Substitutions in a nanobody designed against a Rothia MOSC domain-containing protein

Target, a MOSC domain-containing protein from Rothia (possibly a single domain): MNEIHKATTPQTLNVLSAGFALLKGTRHEPRAGVRLTSTGVENDRRLCLVDATKRQVLRTVQHQSLMAVRSELDGENLRVTFPDGKQYSSPLTLTGERLTCEYWGRPEDVDLISGPLSEVFTYYLRKPVQLAQATRNVVYSEPLSLVGTASLKAASKDAGRDLVREYARFRSALLVETDEPYVEETWAGQVFSLVDASARASEYGLVGGSLAERYSIRVGAPIPRCAVIDANPETGKKDARVLKSLAKSRPLNADNEPCFGVYAQLA

Starting nanobody, numbered sequentially rather than by an antibody scheme: QVQLVESGGGLVQSGDSLRLSCTASGRTSGLNAFGWYRQAPGKRRELVADIRNDGSTRYADSVKGRFTISRDNTKDTVYLQMNSLKPEDTAVYYCNALSIEDAKFYWGKGTQVTVSS

This is the structural model for those sequences.
């Protein structure tokens, strides 16, 4: 008997945590009431830093010390906390000036933000930078990402580290509960209904971020990984060789990159 | 622990020039940068210009070529030279200073600039 046809019942995924980084490159954190949209996670990388002289959006891999900075909205204010515990807050007020900047070879429009926080980041990075708000098209391809717990457990054994607890290394929007290592890599094109299971994140030793609503997602391609995953997600300092471990234990893509986790989009 | 006092505001005609001064007092050795901001009625405060300890500057697009920020380190004073003033420049102008050591932005009380047609 051929099992070609299936019931129309949606498949489900338990989401143990949802999170993002409000300012691009800063600490990826679980958040309460995360909202998914057609362009990604609401407020994820809504803000960025630019080198206004070179007209370039700062790349996370080149400025990993930002991972030690926490960013959050407090009403209309951006609040940032630096690794020494110092905290600054300023309203997010657009100047009306828009720049076209370069990011990995493509143009990105950003709206400049007024206020003194640019001076704080200039001091921290030792580089003249300006705070900006991303326009609607900052993330164009697959705007969501997920990593599975069974994949993290398998990768933990290969790397000799607890990558479940360190899942923020992957900076993925969704941490999902899975039963089989790397099974999410077989899901391309499939649709899942998300169930908020963040209350059970403590079973994994985690504080889980929650979803605002029930969402459906379509899974996309595996995510190629780079040296960013070797950086400690709270300090930005290289403290592991996770990329090399994945390259030894996982197939490489056409560009000789190891993959971990999968892209997704709102369905 | 730091006080900023602005001066030099006033009523001028369109096309005139005006020079604002901001003098810092108190524990000024720890200041890392100065800026001028302005707030027009019904609008949010916006950056006009800033200057960092290394002398580098930044300007709002609306004032480039007309305004110049400068600093006299011997007097803990920052200036805003405003040329070719327009009615749109009418606002309260505030001096700001950043102290990384104090983890704080210091603000002056502001000085009114009014540019009539």
């Amino acid at each position: 008997m051929n099992e070609i046809h299936k019931a129309t019942t949606p498949q489900t995924l338990n989401v143990l945590s949802a999170g993002f980084a409000l300012l691009k490159g800063t600490r990826h954190e679980p958040r309460a009431g995360v909202r998914l949209t057609s362009t990604g996670v609401e407020n994820d990388r809504r803000l960025c830093l630019v080198d206004a002289t070179k007209r370039q959006v700062l790349r996370t891999v080149q400025h990993q010390s930002l991972m030690a900075v926490r960013s959050e909205l407090d009403g209309e204010n951006l609040r940032v906390t630096f690794p020494d515990g110092k905290q600054y807050s300023s309203p997010l007020t657009l100047t009306g000036e828009r720049l076209t900047c370069e990011y990995w070879g493509r143009p990105e429009d950003v709206d400049l933000i007024s206020g003194p926080l640019s001076e704080v980041f200039t001091y921290y990075l030792r580089k003249p930078v300006q705070l900006a708000q991303a326009t609607r098209n900052v993330v164009y391809s697959e705007p969501l990402s997920l990593v599975g717990t069974a994949s993290l457990k398998a990768a933990s054994k290969d790397a000799g580290r607890d990558l479940v607890r360190e899942y923020a290394r992957f900076r993925s929007a969704l941490l999902v509960e899975t039963d089989e290592p790397y099974v999410e890599e077989t899901w391309a094109g499939q649709v899942f209904s998300l169930v908020d299971a963040s209350a059970r994140a403590s079973e994994y030793g985690l504080v889980g971020g929650s979803l605002a609503e029930r969402y459906s997602i379509r899974v996309g391609a595996p995510i190629p990984r780079c040296a960013v995953i070797d950086a400690n997600p709270e300090t930005g300092k290289k403290d592991a060789r996770v990329l090399k471990s994945l390259a030894k234990s996982r197939p490489l893509n056409a560009d000789n990159e190891p993959c971990f986790g999968v892209y997704a989009q709102l369905a | 622990q730091v006080q900023l006092v602005e001066s030099g505001g006033g009523l001028v005609q369109s096309g005139d020039s005006l020079r604002l001064s901001c003098t810092a007092s108190g524990r000024t050795s720890g200041l890392n940068a100065f800026g001028w901001y302005r707030q027009a009625p019904g609008k949010r405060r916006e950056l006009v210009a800033d200057i960092r300890n290394d002398g580098s500057t930044r300007y709002a697009d609306s004032v480039k070529g007309r305004f110049t920020i400068s600093r006299d380190n011997t007097k803990d004073t920052v200036y805003l030279q405003m040329n070719s003033l327009k009615p749109e420049d009418t606002a309260v102008y505030y001096c700001n200073a950043l102290s990384i050591e104090d983890a704080k932005f210091y603000w002056g009380k502001g000085t009114q600039v009014t540019v009539s047609s």

All structures and changes in binding described here are computational predictions, not measurements.

Trial 1. R58N shortens a CDR2 arginine of the binder that rests against target Q130. The variant underperforms the starting design, the first incumbent, by a wide margin in silico. It has no reliable placement on the target, possibly because asparagine lacks both the reach and the positive charge of arginine.

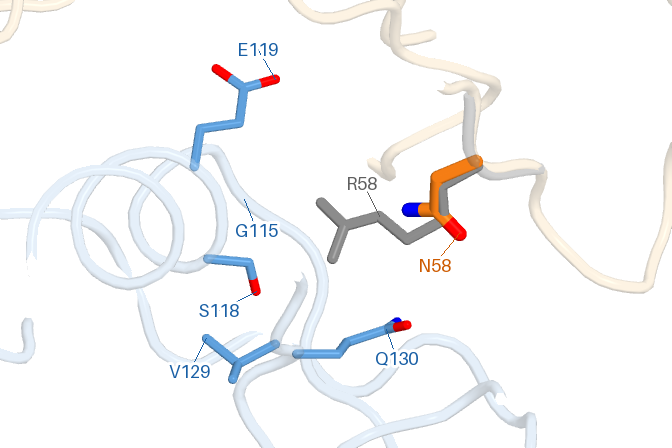
Binder R58N, overlaid on the earlier pose near target E119 and Q130, with the old side chain in gray, the new one in orange and target residues in blue. Here and below, any dashes link polar atoms that lie close in one sampled model; a bond that most other predictions lack is treated as absent in the text.

Trial 2. R58G removes the same side chain, the binder's contact with target Q130, altogether. This is expected to hurt binding severely. The binding mode is again uncertain, which suggests that the arginine itself contributes something that small, neutral residues cannot.

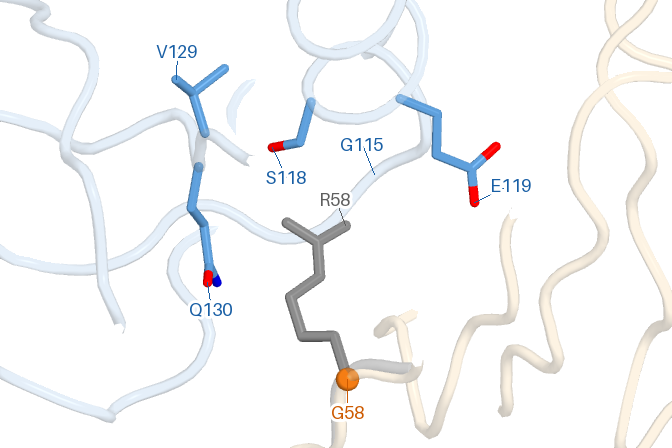
Binder R58G, overlaid on the earlier pose near target S118, E119 and Q130.

Trial 3. A33L enlarges a CDR1 alanine that lies against target E119. In silico, the variant falls far below the incumbent. No dependable complex emerges; one possibility is that the interface, as arranged in this design, has no room for the extra bulk.

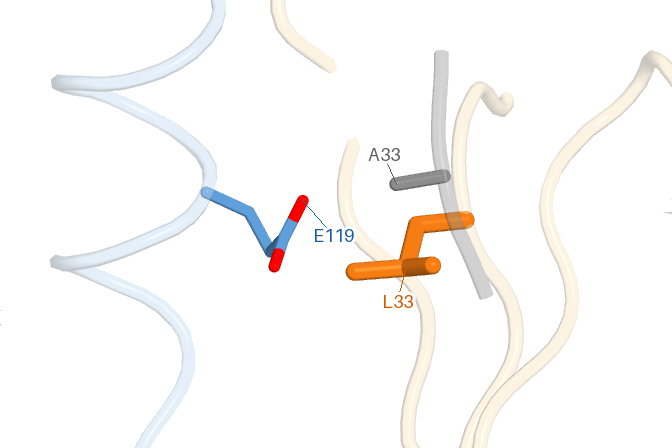
Binder A33L beside target E119.

Trial 4. F105I replaces a CDR3 phenylalanine whose ring covers a hydrophobic patch formed by target Y88, P116, L117 and V120. The substitution is expected to hurt greatly, and the binder can no longer be placed with confidence. Isoleucine is also hydrophobic, but its smaller, branched side chain probably cannot span the same surface.

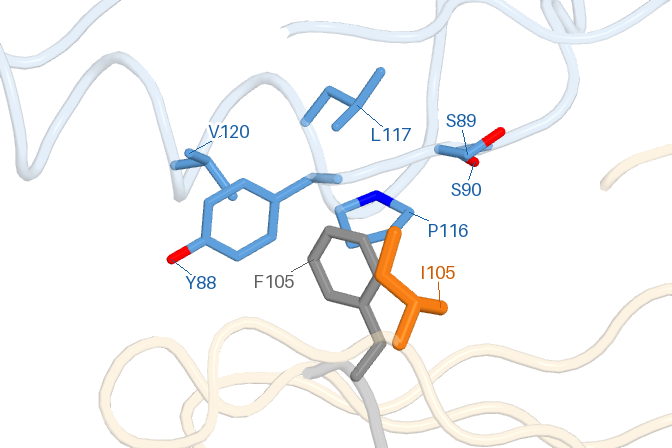
Binder F105I with target Y88, P116, L117 and V120.

Trial 5. A33I and F105S together change the alanine next to target E119 and the ring on the hydrophobic patch. The pair strongly underperforms in silico and yields no trustworthy pose. A small, polar serine seems poorly suited to the patch, although its effect cannot be separated from that of the bulkier residue at binder position 33.

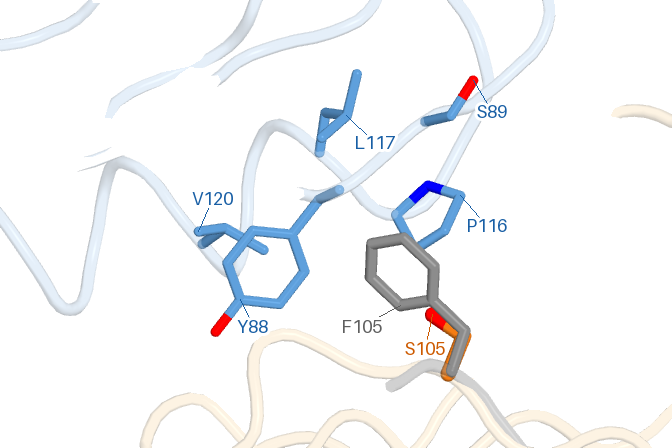
Binder F105S, overlaid on the earlier pose near target Y88, P116, L117 and V120.

Trial 6. K104G removes a CDR3 lysine side chain that only grazes target Y88. The change is expected to hurt substantially, and it leaves the binding mode unresolved. So slight a contact does not explain the loss; glycine may instead loosen the loop that presents binder A103 and F105 to the target.

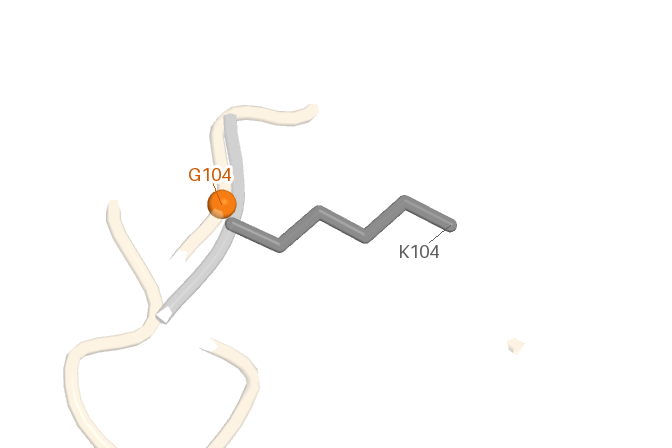
Binder K104G, with no target residue close enough to be drawn.

Trial 7. I100L is combined with K104G. In CDR3, I100 leans on target Y123 and forms backbone hydrogen bonds to target K86 and Y88, while K104 skims that same Y88. The variant underperforms the incumbent in silico. L100 keeps the isoleucine's interactions and G104 remains marginal, so the contacts do not account for the deficit. It is milder than with K104G alone, suggesting that leucine partly offsets the glycine.

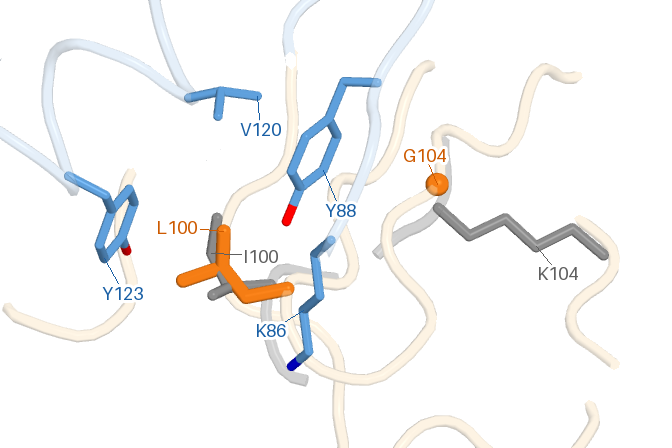
Binder I100L and K104G with target K86, Y88, V120 and Y123.

Trial 8. F34M exchanges a CDR1 phenylalanine that has no consistent contact with the target. The variant outperforms the starting design in silico and becomes the incumbent, so F34M is carried forward. M34 makes no lasting contact either, but binder R58 now lies against target E119 and forms a hydrogen bond to target Q130. The benefit is probably indirect: this position usually faces the nanobody core, where a flexible methionine could let the neighboring loops settle differently.

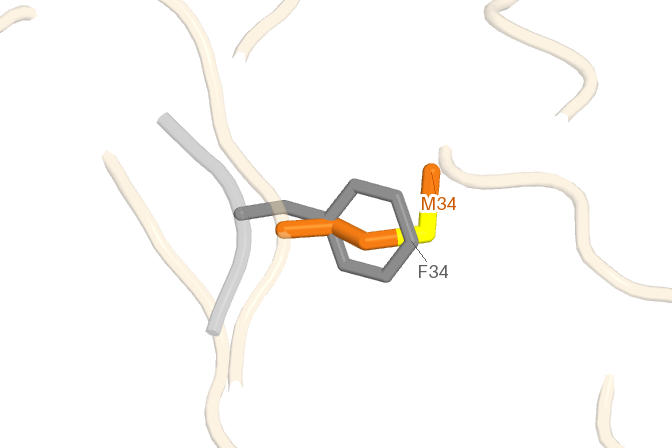
Binder F34M, with no target residue near enough to be shown.

Trial 9. N53R alters a CDR2 residue with no regular target partner, while F105I replaces the ring on target Y88, P116, L117 and V120. Together they are expected to hurt considerably. R53 does not engage the target, I105 retains only P116, and binder W107 loses its own contact with that proline. Poorer coverage of the hydrophobic patch is a likely cause.

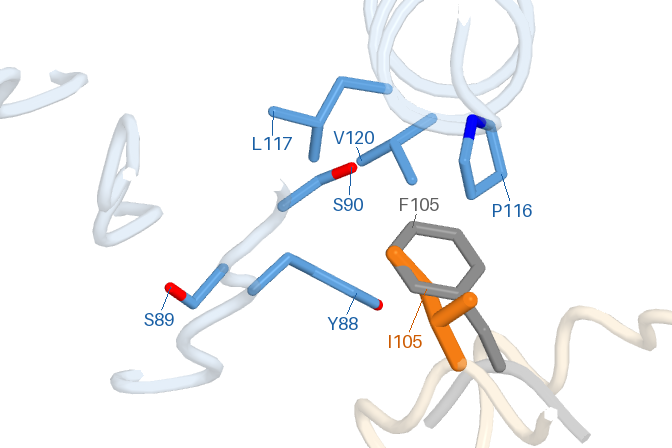
Binder F105I near target Y88, P116, L117 and V120.

Trial 10. I100L and F105I change two CDR3 residues, the first touching target K86, Y88 and Y123 and the second covering the hydrophobic patch. The variant heavily underperforms the incumbent in silico, with no credible docked arrangement. Whatever compensation leucine offers alongside K104G, it does not appear to make up for the missing ring.

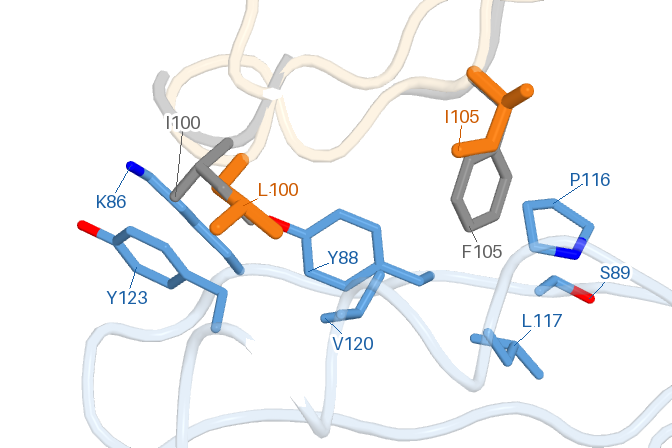
Binder I100L and F105I, overlaid on the earlier pose near target K86, Y88, P116 and Y123.

Trial 11. F105I is made alone in the M34 incumbent, where the phenylalanine still spans target Y88, P116, L117 and V120. In silico, the result is far worse than the incumbent. I105 reaches only P116, and binder R58 no longer lies against target E119. Binder L98 picks up contact with target Y88, but this apparently cannot replace the broad aromatic surface.

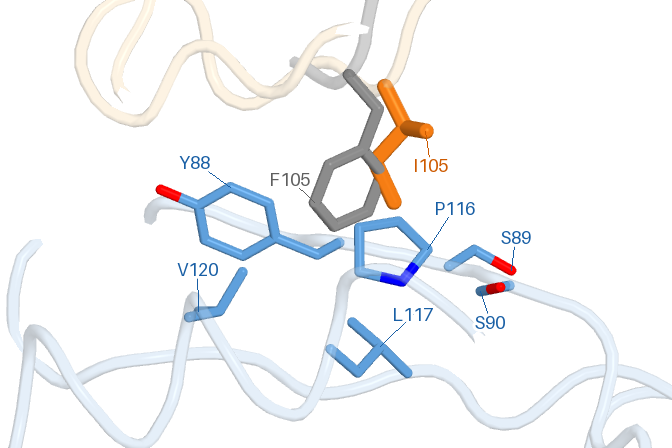
Binder F105I alongside target Y88, P116, L117 and V120.

Trial 12. N96D places a negative charge at the base of CDR3, where the asparagine lightly brushes target P116. The substitution is expected to hurt badly, and the complex is too uncertain for contacts to be assigned. Because the two side chains are similar in size, charge is a plausible cause: aspartate would be costly to bury and could be repelled by nearby target E119.

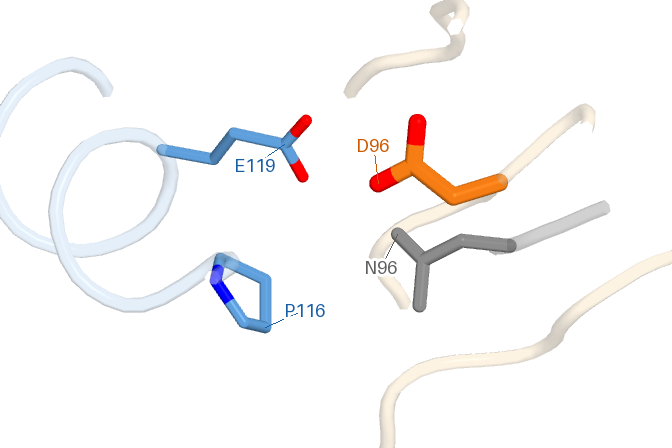
Binder N96D with target P116 and E119.

Trial 13. G30S, at a CDR1 position without a persistent target contact, accompanies F105I at the hydrophobic patch. This variant underperforms by a large margin in silico. S30 finds no partner, and I105 holds only target P116. Binder L98 gains target Y88 and binder D50 is no longer close to the like-charged target E119, but binder R58 loses its packing and salt bridge with that glutamate. The resemblance to trial 11 suggests that serine does little to offset F105I.

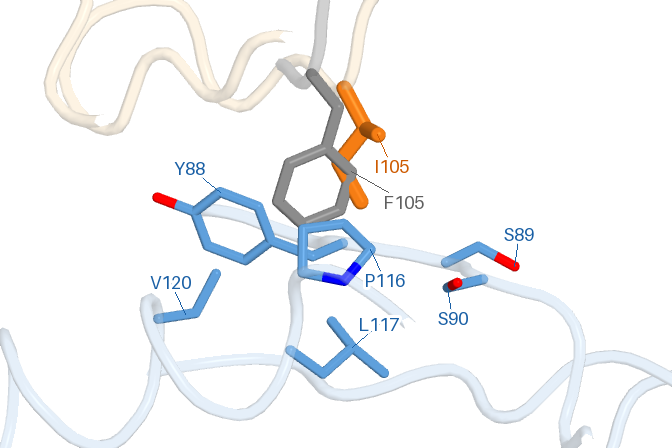
Binder F105I in the vicinity of target Y88, P116, L117 and V120.

Trial 14. I100N puts a polar amide where isoleucine meets target Y123, and F105M puts a flexible chain where the ring meets the hydrophobic patch. The combination is expected to hurt severely. No well-defined pose is found, perhaps because both changes reduce the nonpolar surface of CDR3, though their shares are unknown.

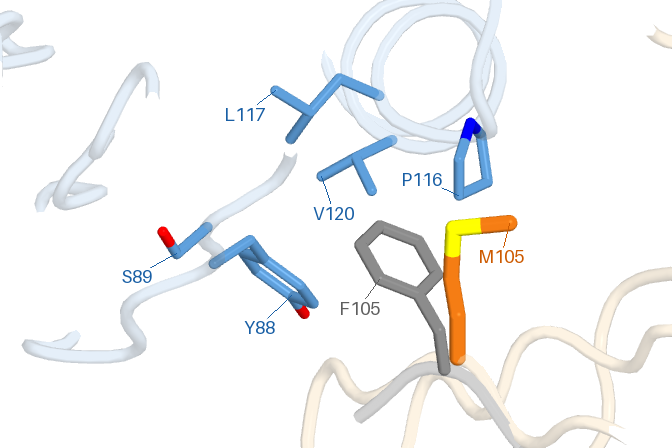
Binder F105M, overlaid on the earlier pose near target Y88, P116, L117 and V120.

Trial 15. I100G and E101M alter adjacent CDR3 residues. The isoleucine touches target Y123 and bonds through its backbone to target K86 and Y88, whereas the glutamate scarcely reaches that lysine. The variant falls far short of the incumbent in silico and cannot be positioned reliably. Glycine may sacrifice packing and loosen the bonded backbone, while methionine removes a charge complementary to target K86; neither effect is isolated.

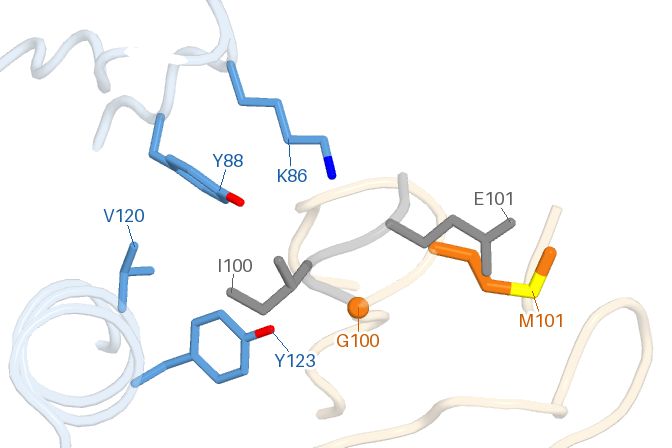
Binder I100G and E101M, overlaid on the earlier pose near target K86, Y88, V120 and Y123.

Trial 16. R58Y replaces the arginine that forms a salt bridge with target E119 and a hydrogen bond to target Q130, and F105W enlarges the ring on the hydrophobic patch. The pair is expected to hurt greatly, and no convincing complex results. Tyrosine cannot keep the salt bridge and tryptophan may be too large, so either could be responsible.

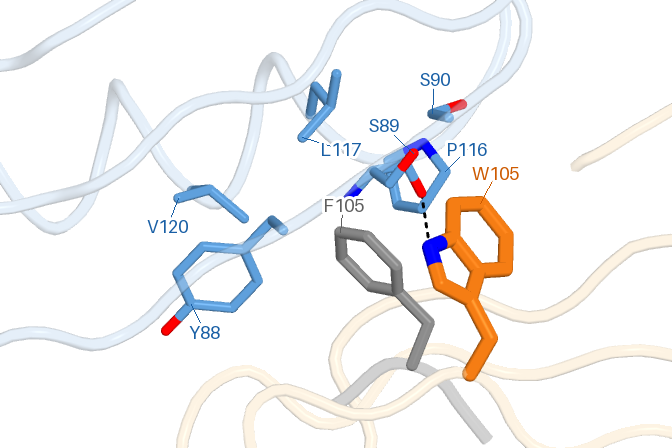
Binder F105W with target Y88, P116, L117 and V120.

Trial 17. A33L and F105I are made together. In the incumbent, A33 only just reaches target E119, and F105 covers target Y88, P116, L117 and V120. The variant outperforms the incumbent in silico and replaces it. L33 now presses against target E119, while I105 again keeps only target P116. Binder L98 gains target Y88 and P116, and binder E101 forms a salt bridge with target K86. Binder D50 no longer sits near the like charge of target E119, although binder R44 and R58 give up their packing against target T93 and E119, respectively. Only A33L separates this variant from trial 11, so the leucine is what makes the difference in this setting. A larger residue at 33 and a smaller one at 105 may together let the binder seat differently. A33L is not tested alone with M34, so it is uncertain whether it needs I105.

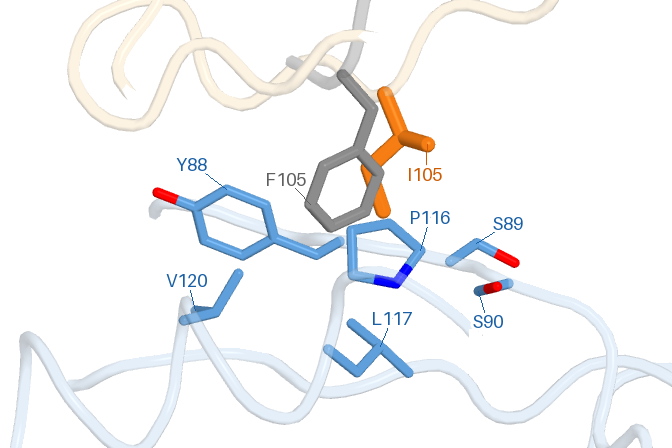
Binder F105I near target Y88, P116, L117 and V120.

The best design overall is that of trial 17, which carries A33L, F34M and F105I. It far outperforms the starting design in silico, and its interface is predicted with confidence.

Final nanobody: QVQLVESGGGLVQSGDSLRLSCTASGRTSGLNLMGWYRQAPGKRRELVADIRNDGSTRYADSVKGRFTISRDNTKDTVYLQMNSLKPEDTAVYYCNALSIEDAKIYWGKGTQVTVSS

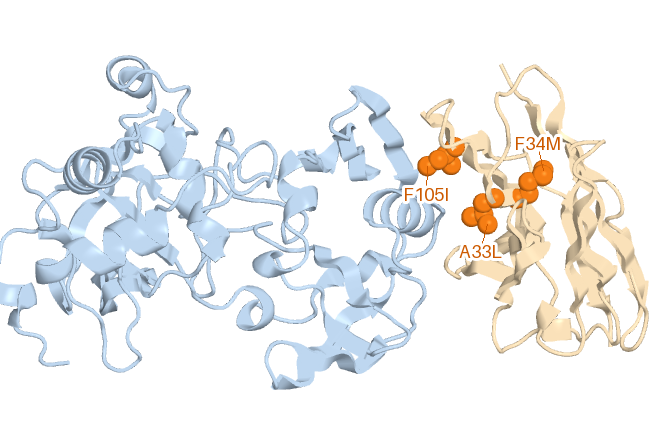
The whole final complex, with the target in pale blue, the binder in pale orange and the side chains changed by A33L, F34M and F105I as orange spheres.

The predictions favor a binder whose CDR3 lays nonpolar side chains across target Y88, P116, V120 and Y123. In the final design, binder L98 covers much of this surface, with A103 against target K86 and Y88 and I105 against target P116. Binder I100 rests on target Y123 and makes a backbone hydrogen bond to target Y88. Complementary charges flank this core: binder E101 pairs with target K86, and binder R52 pairs with target E119, which also receives the packing of binder L33. Framework residues Y37 and R44 add contacts with target G115 and L94, respectively, and methionine is preferred to phenylalanine at binder position 34, apparently for indirect reasons.

Binder positions 33 and 105 are best considered together. With alanine at 33, the predictions favor phenylalanine at 105; isoleucine there is favored only in the company of L33 and M34. Changes expected to hurt include small neutral residues in place of binder R58, an acidic residue at 96 and glycine at 104. Glycine or asparagine at 100 and serine, methionine or tryptophan at 105 also appear best avoided, although they are tested only in combination with other substitutions.